Designing a minibinder against a YceI-like protein from Kiloniella

This site asks a binder to cover greasy side chains while accommodating the polar and charged groups around them. The target, a lipid/polyisoprenoid-binding YceI-like domain-containing protein from Kiloniella, presents V76 and W153 on helices and V158 on a loop. Around them lie Q29, S30 and Q152, the acidic D72, and the basic R32 and R73.

Target sequence: MSSFITDALSAPSWQLDRNVSQLGFVAVQSGRDVEGLFEEYQASINFHPDDLATSYIRVFVEIDSLSTQSIDRDRVIKSAAFLDSGLYPKAIFETSKIIKSGDDYQAIGMLNLHGVTKKITLPFKAQIISNKLLASGVVSVSRLDFNIGSGQWLKTNVVGDEVRIIFSIKGTREQ

Starting 70-residue binder: MNFTFDSATEYVKDKGYSAEEIPEIMEKLRERYREYMRENGDEWSDEDAQLLLLLLLFDVVQEVEEEKRQ

Predicted complex (target, then binder):
């Protein structure tokens, strides 16, 4: 059939190697950094530097999987006062466009977090070595832009506004 | 949530701090709590005040552990 002869190739798919990948955050509490990790997340990754037009990333993060290595702090962060994981159990990031930016890349897309959807630009480094994809990046978001914390928590002297999302992932090429 | 200064004392005891350390931790906690309540002015809801106390307890405990490593 002529259609399958002319079908465009798409950017390759990558299987996330979760054992060697991390997705985390750094928040500020009373002027001190609080580091956390998400232990449960999934990613659909299509990426190649030479085919950004068909490259695509979608990430689902289980909010209940966060750990700051303090069970009591984790309970507070997940509570209705902050992330409200009972009502908003997942965060979702999906790209609309991936572009090259100097030697690096930008994933432009929508982040749904705490029931709020915002456009974000996620800068990242990416390297393909053999059949392995290595990607890492940091992006700052405002928790208040996502309505995380209300009342007294609109003040930022105890719980800071800036949250850095940090990731380091490795993937193995599928096909 | 019903978190009080008595709850904080029990938390610190359960973490295994000594009889000499507990009063020092609690005094630091009371001082910080008082300062934050003063600086942020207006009346705090009971729930928010309890959350503040718990968060400040985490800060004080972390500082004590950092001091031990020096």
């Amino acid at each position: 059939m002529s259609s399958f002869i002319t079908d465009a190739l798409s950017a390759p798919s990558w299987q996330l190697d979760r054992n060697v990948s991390q997705l985390g955050f750094v928040a500020v509490q009373s002027g001190r950094d609080v580091e956390g990790l998400f232990e449960e997340y999934q990613a659909s990754i299509n990426f190649h530097p030479d085919d950004l037009a068909t490259s695509y990333i979608r990430v689902f993060v289980e909010i209940d999987s966060l750990s700051t290595q303090s069970i009591d702090r984790d309970r507070v962060i997940k509570s209705a006062a902050f992330l409200d994981s009972g009502l908003y159990p997942k965060a979702i990031f999906e790209t609309s466009k991936i572009i090259k930016s100097g030697d690096d890349y930008q994933a432009i897309g929508m982040l749904n977090l705490h029931g709020v959807t915002k456009k974000i630009t996620l800068p990242f480094k990416a390297q393909i070595i053999s059949n392995k994809l290595l990607a890492s990046g940091v992006v700052s978001v405002s928790r208040l832009d996502f309505n995380i914390g209300s009342g007294q928590w609109l003040k930022t002297n105890v719980v800071g506004d800036e949250v850095r999302i940090i990731f380091s992932i490795k993937g193995t090429r599928e096909q | 949530m019903n978190f009080t200064f008595d709850s904080a004392t029990e938390y610190v005891k359960d973490k295994g701090y000594s009889a000499e350390e507990i009063p020092e931790i609690m005094e630091k906690l009371r001082e910080r709590y008082r300062e934050y309540m003063r600086e942020n002015g207006d009346e705090w809801s009971d729930e928010d005040a309890q959350l503040l106390l718990l968060l400040l307890l985490f800060d004080v405990v972390q500082e004590v552990e950092e001091e031990k490593r020096q």

The binder meets the site mainly through its third helix, with leucines against the target's hydrophobic residues and acidic side chains facing W153, Q29, S30 and R32. All structures here, and all verdicts on whether a change helps or hurts binding, come from computation rather than measurement. Every change is made to the binder, and each round is compared with the best design so far.

Round 1 makes L51->K in helix 3, where the leucine rests against the target's V76 and W153. The change is predicted to be deleterious. No reliable binding pose emerges, but a charged amine is plausibly a poor occupant of this hydrophobic spot.

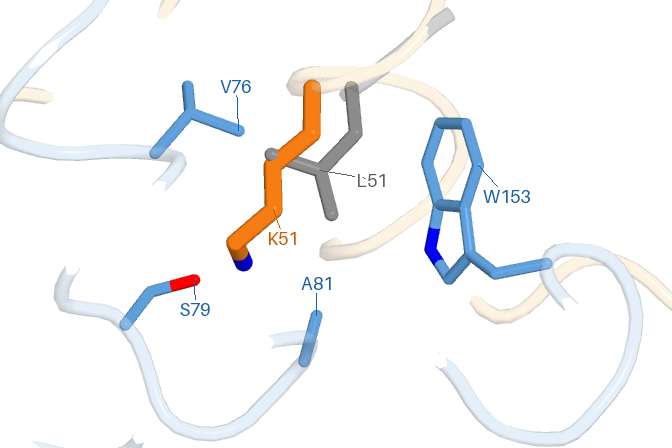
L51->K near the target's V76, S79, A81 and W153, with the old side chain gray, the new one orange and target residues blue. Throughout, dashed lines are the polar contacts of just the one model drawn; some don't hold up in repeat predictions, and the text doesn't count them.

Round 2 combines D48->L + L54->Y, both in helix 3. The aspartate hydrogen-bonds to and lies against the target's W153, while the leucine touches V76. The pair underperforms in silico, and the complex cannot be modelled with confidence. A lost hydrogen bond or an oversized ring could each be responsible.

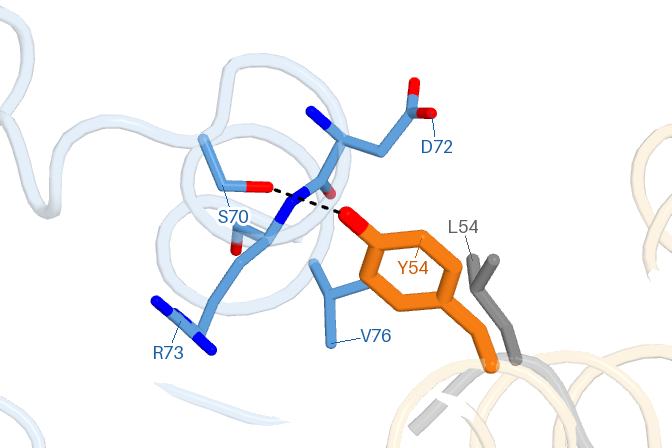
L54->Y beside the target's S70, D72, R73 and V76.

Round 3 tries M1->F at the binder's N-terminus, where methionine has no lasting contact with the target. The result is a better predicted binder and becomes the best design so far. Phenylalanine makes no steady contact in this model either, so the contacts leave the gain unexplained.

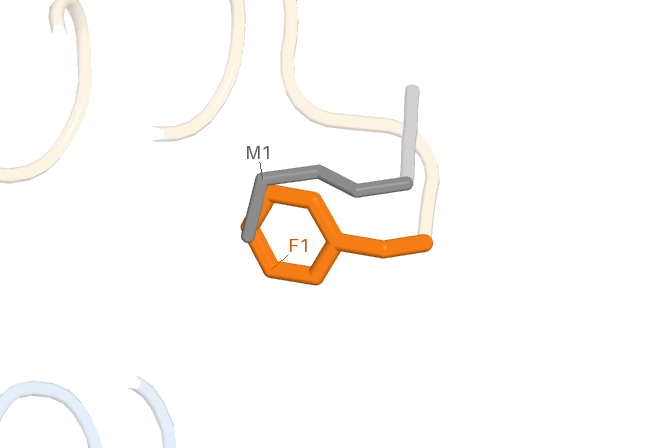
M1->F, with no target residue near enough to draw.

Round 4 returns to L51->K, now with F1 in place and the leucine touching the target's V76. Computed binding goes down. Lysine still reaches V76, but its neighbours shift: binder L54 moves from V76 to D72, F1 meets V76, and F58 meets S70. Lysine's carbon chain can apparently stand in for some packing, but its charge probably remains unwelcome.

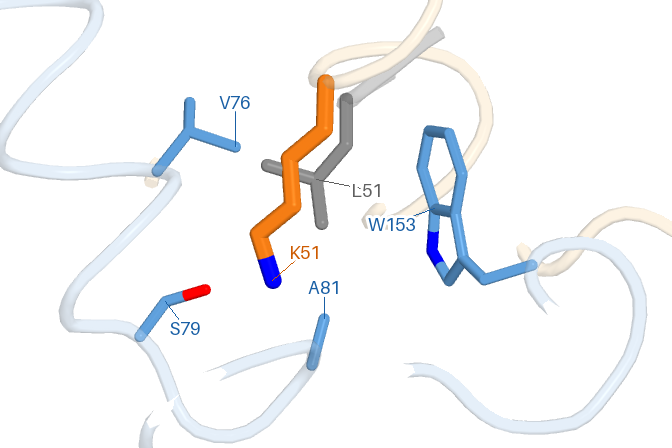
L51->K among the target's V76, S79, A81 and W153.

Round 5 pairs E43->Q + D59->G. E43, in the loop before helix 3, hydrogen-bonds to the target's Q152, and D59, within that helix, hydrogen-bonds to Q29 and S30. This is a poorer predicted binder, with no dependable pose. Glycine removes the bonding side chain and tends to loosen helices, though the glutamine may share the blame.

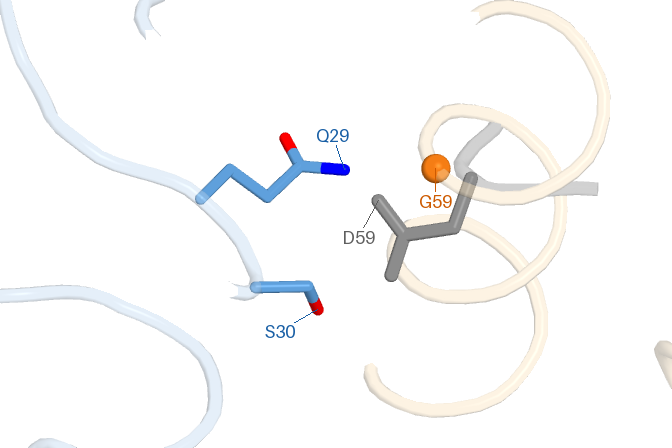
D59->G next to the target's Q29 and S30.

Round 6 makes Y33->H in helix 2, at a position without steady target contact. The design underperforms in silico. Histidine makes no lasting contact either, so any cause is presumably indirect, perhaps weaker packing within the binder.

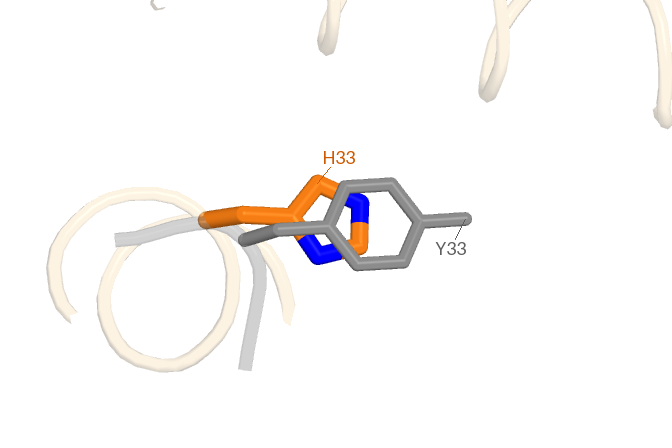
Y33->H, with no target residue close enough to show.

Round 7 introduces Q62->R in helix 3, where glutamine leans on the target's R32. The change is predicted to be damaging. Arginine keeps that contact but brings its positive charge close to the target's R73, which may be unfavorable in this design.

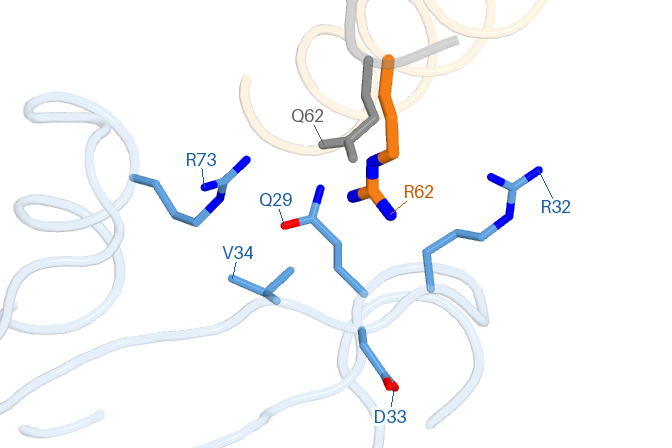
Q62->R with the target's Q29, R32, D33, V34 and R73.

Round 8 combines T9->R + L54->V. T9, in helix 1, has no regular target partner, while L54 touches V76. The pair is predicted to be beneficial, and both changes are carried forward. R9 finds no steady partner, whereas V54 touches both D72 and V76. Binder F3 gains D72, F58 trades D72 for S70, and L52 leaves V158. The shorter valine may let the helix settle differently, but neither change is tested alone.

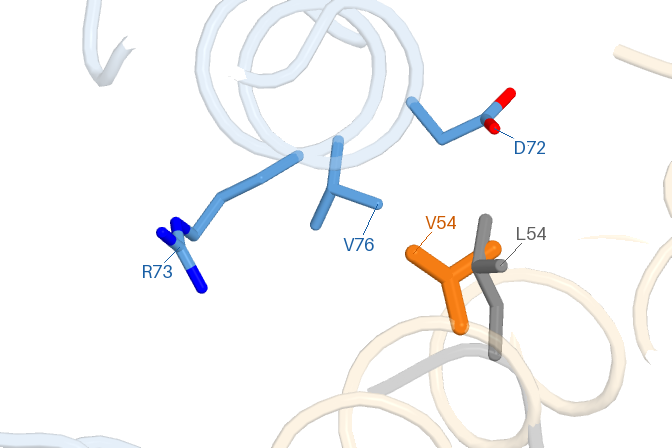
L54->V facing the target's D72, R73 and V76.

Round 9 tries N40->Y + D48->V. The loop residue N40 touches the target's Q152 and hydrogen-bonds to K155, and D48 holds its bond to W153. Computed binding goes down sharply, and no trustworthy pose is found. Two small hydrogen-bonding groups are replaced together, and valine is also a weak helix former, so the damage cannot be assigned to one position.

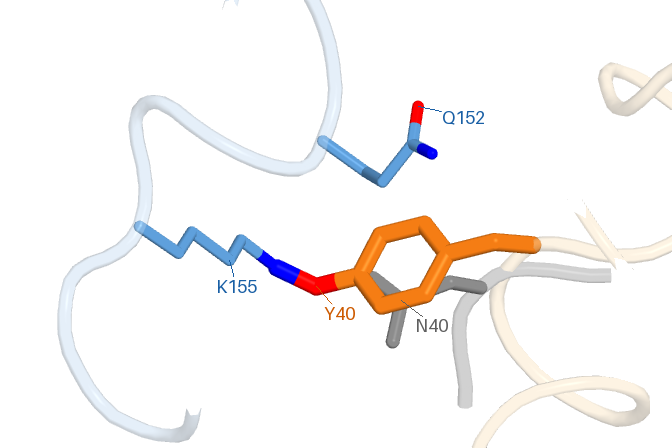
N40->Y near the target's Q152 and K155.

Round 10 makes F58->L in helix 3, where the ring lies against the target's S70 and R73. It outperforms in silico and becomes the best design so far. Leucine keeps only R73, while binder L52 moves from W153 to V158 and F3 leaves D72. A smaller, helix-friendly side chain may fit this polar edge more comfortably than a rigid ring.

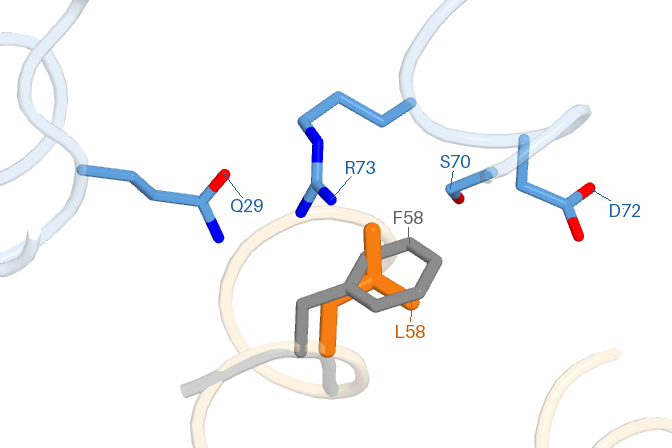
L58 replacing F58 (F58->L) beside the target's Q29, S70, D72 and R73.

Round 11 joins E43->N + D48->I. E43 touches and hydrogen-bonds to the target's Q152, and D48 does the same with W153. The result is a far poorer predicted binder. The shorter N43 only grazes Q152, and I48 sits against W153 without a hydrogen bond. Binder W44 loses W153, although L52 gains it and N40 meets K155. Losing both polar anchors probably outweighs the added packing, but their shares are unknown.

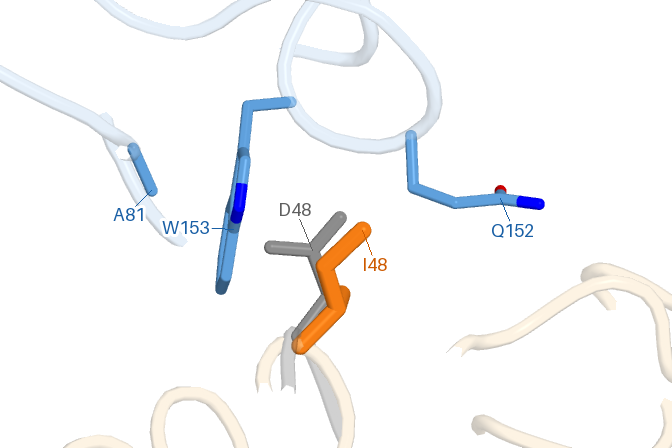
D48->I by the target's A81, Q152 and W153.

Round 12 revisits Q62->R on the design carrying L58, with the glutamine still against the target's R32. This time the change is predicted to be neutral, and it is not kept. Arginine touches R32 despite their like charges, and binder E63 loses its salt bridge to R32. The approach to R73 seen in round 7 is absent, which might account for the milder result.

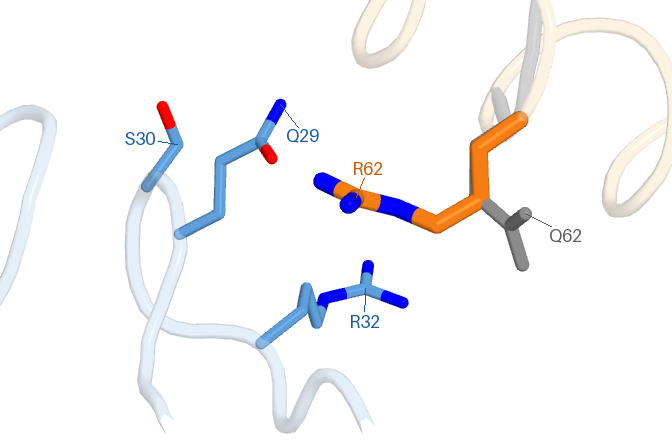
Q62->R alongside the target's Q29, S30 and R32.

Round 13 makes D48->M alone, replacing the aspartate bonded to the target's W153. Computed binding goes down. Methionine touches Q152 and W153 but makes no hydrogen bond, while binder L51 loses W153 and L52 swaps V158 for it. This isolates a cost at position 48 and, together with the leucine, valine and isoleucine variants, suggests that hydrophobic contact cannot replace the aspartate's bond.

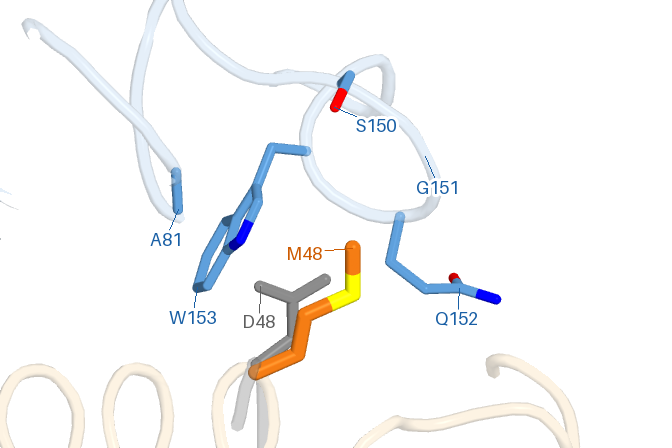
D48->M among the target's A81, S150, G151, Q152 and W153.

Round 14 tries E63->Y late in helix 3, where glutamate forms a salt bridge with the target's R32. The change is predicted to be deleterious. Tyrosine hardly reaches R32. Since round 12 loses the same bridge without penalty, the cause may lie in removing negative charge from this basic area, or in the ring itself.

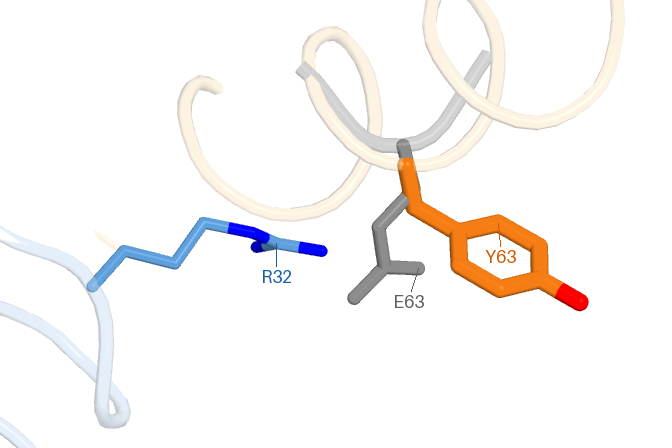
E63->Y opposite the target's R32.

Round 15 makes Q62->W, again replacing the glutamine that rests on the target's R32. It is predicted to be tolerated, and the best design so far stands. Tryptophan lies against R32, which loses its salt bridges to binder E63 and E66 but forms one with D59, and L52 gains W153. These exchanges seem to cancel out.

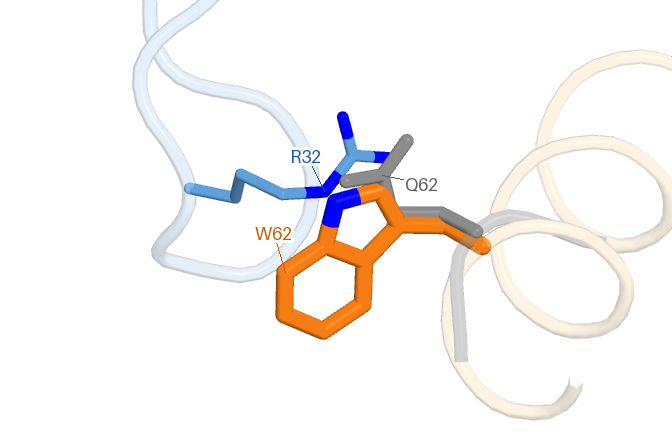
Q62->W against the target's R32.

Round 16 combines Q62->R + V64->F in helix 3. Q62 touches the target's R32, while V64 has no steady partner on the target. Computed binding is essentially unchanged, and neither change is kept. R62 again sits against the like-charged R32, and E63 loses its bridge. F64 makes no lasting target contact and appears to add little.

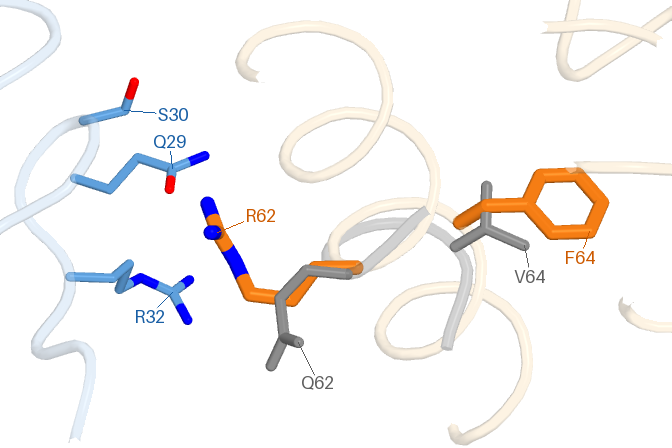
Q62->R + V64->F, shown with the target's Q29, S30 and R32.

Round 17 makes D59->K, reversing the charge of the residue that hydrogen-bonds to the target's Q29 and S30. The change is predicted to be severely damaging. Lysine touches S30 and bonds to its backbone, but the Q29 bond is gone, and binder Q62 and E63 both lose R32. As the glycine variant also hints, a short carboxylate seems to suit this spot, and a positive charge near R32 probably compounds its loss.

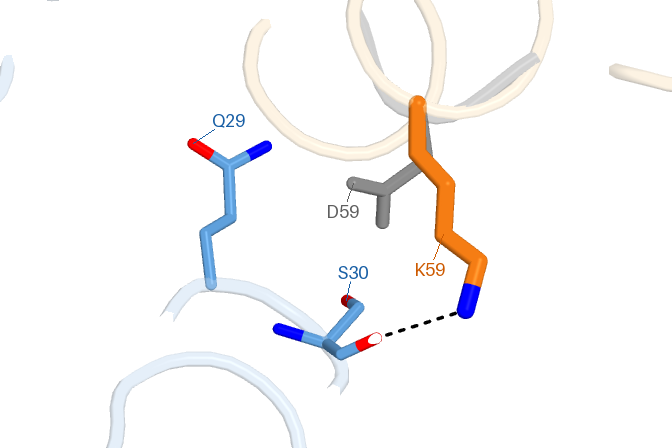
D59->K at the target's Q29 and S30.

Round 18 pairs E35->A + Q62->R. E35, in helix 2, has no stable target contact, and Q62 touches R32. The pair is predicted to be neutral and is not adopted. A35 likewise makes no steady contact, R62 meets the like-charged R32, E63 loses its bridge, and L52 gains W153. The resemblance to round 12 suggests that the alanine matters little.

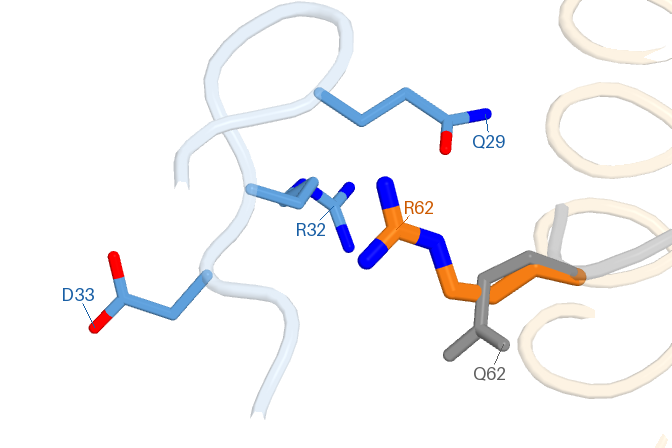
Q62->R near the target's Q29, R32 and D33.

The best design overall comes from round 10 and carries M1->F + T9->R + L54->V + F58->L. It is a far better predicted binder than the start, with a confidently modelled interface in which F1 now touches the target's R75.

Final sequence: FNFTFDSAREYVKDKGYSAEEIPEIMEKLRERYREYMRENGDEWSDEDAQLLLVLLLLDVVQEVEEEKRQ

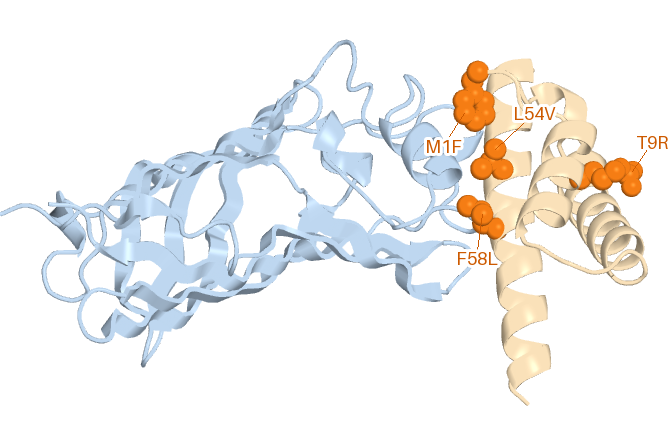
The whole final complex, with the target pale blue, the binder pale orange and side chains that differ from the start as orange spheres.

The predictions favor a hydrophobic centre held between short acidic anchors. Binder L51, L52, V54 and L55 cover the target's V76, W153 and V158, helped by Y36 and W44, and L55 also makes a backbone hydrogen bond to Q29. Position 48 prefers aspartate bonded to W153, and position 59 prefers aspartate bonded to Q29 and S30. E43 adds a bond to Q152, though it is never tested alone. Along the D72 and R73 edge, modest hydrophobic residues are favored: leucine at 58 and, less certainly, valine at 54. Toward R32, glutamates at 63 and 66 supply complementary charge, while position 62 accepts several side chains without predicted gain.

The predictions argue against lysine at 51 or 59, hydrophobic replacements at 48, tyrosine at 63, and positive charge close to the target's R73. They also favor phenylalanine over methionine at 1 and tyrosine over histidine at 33, for reasons the contacts do not settle.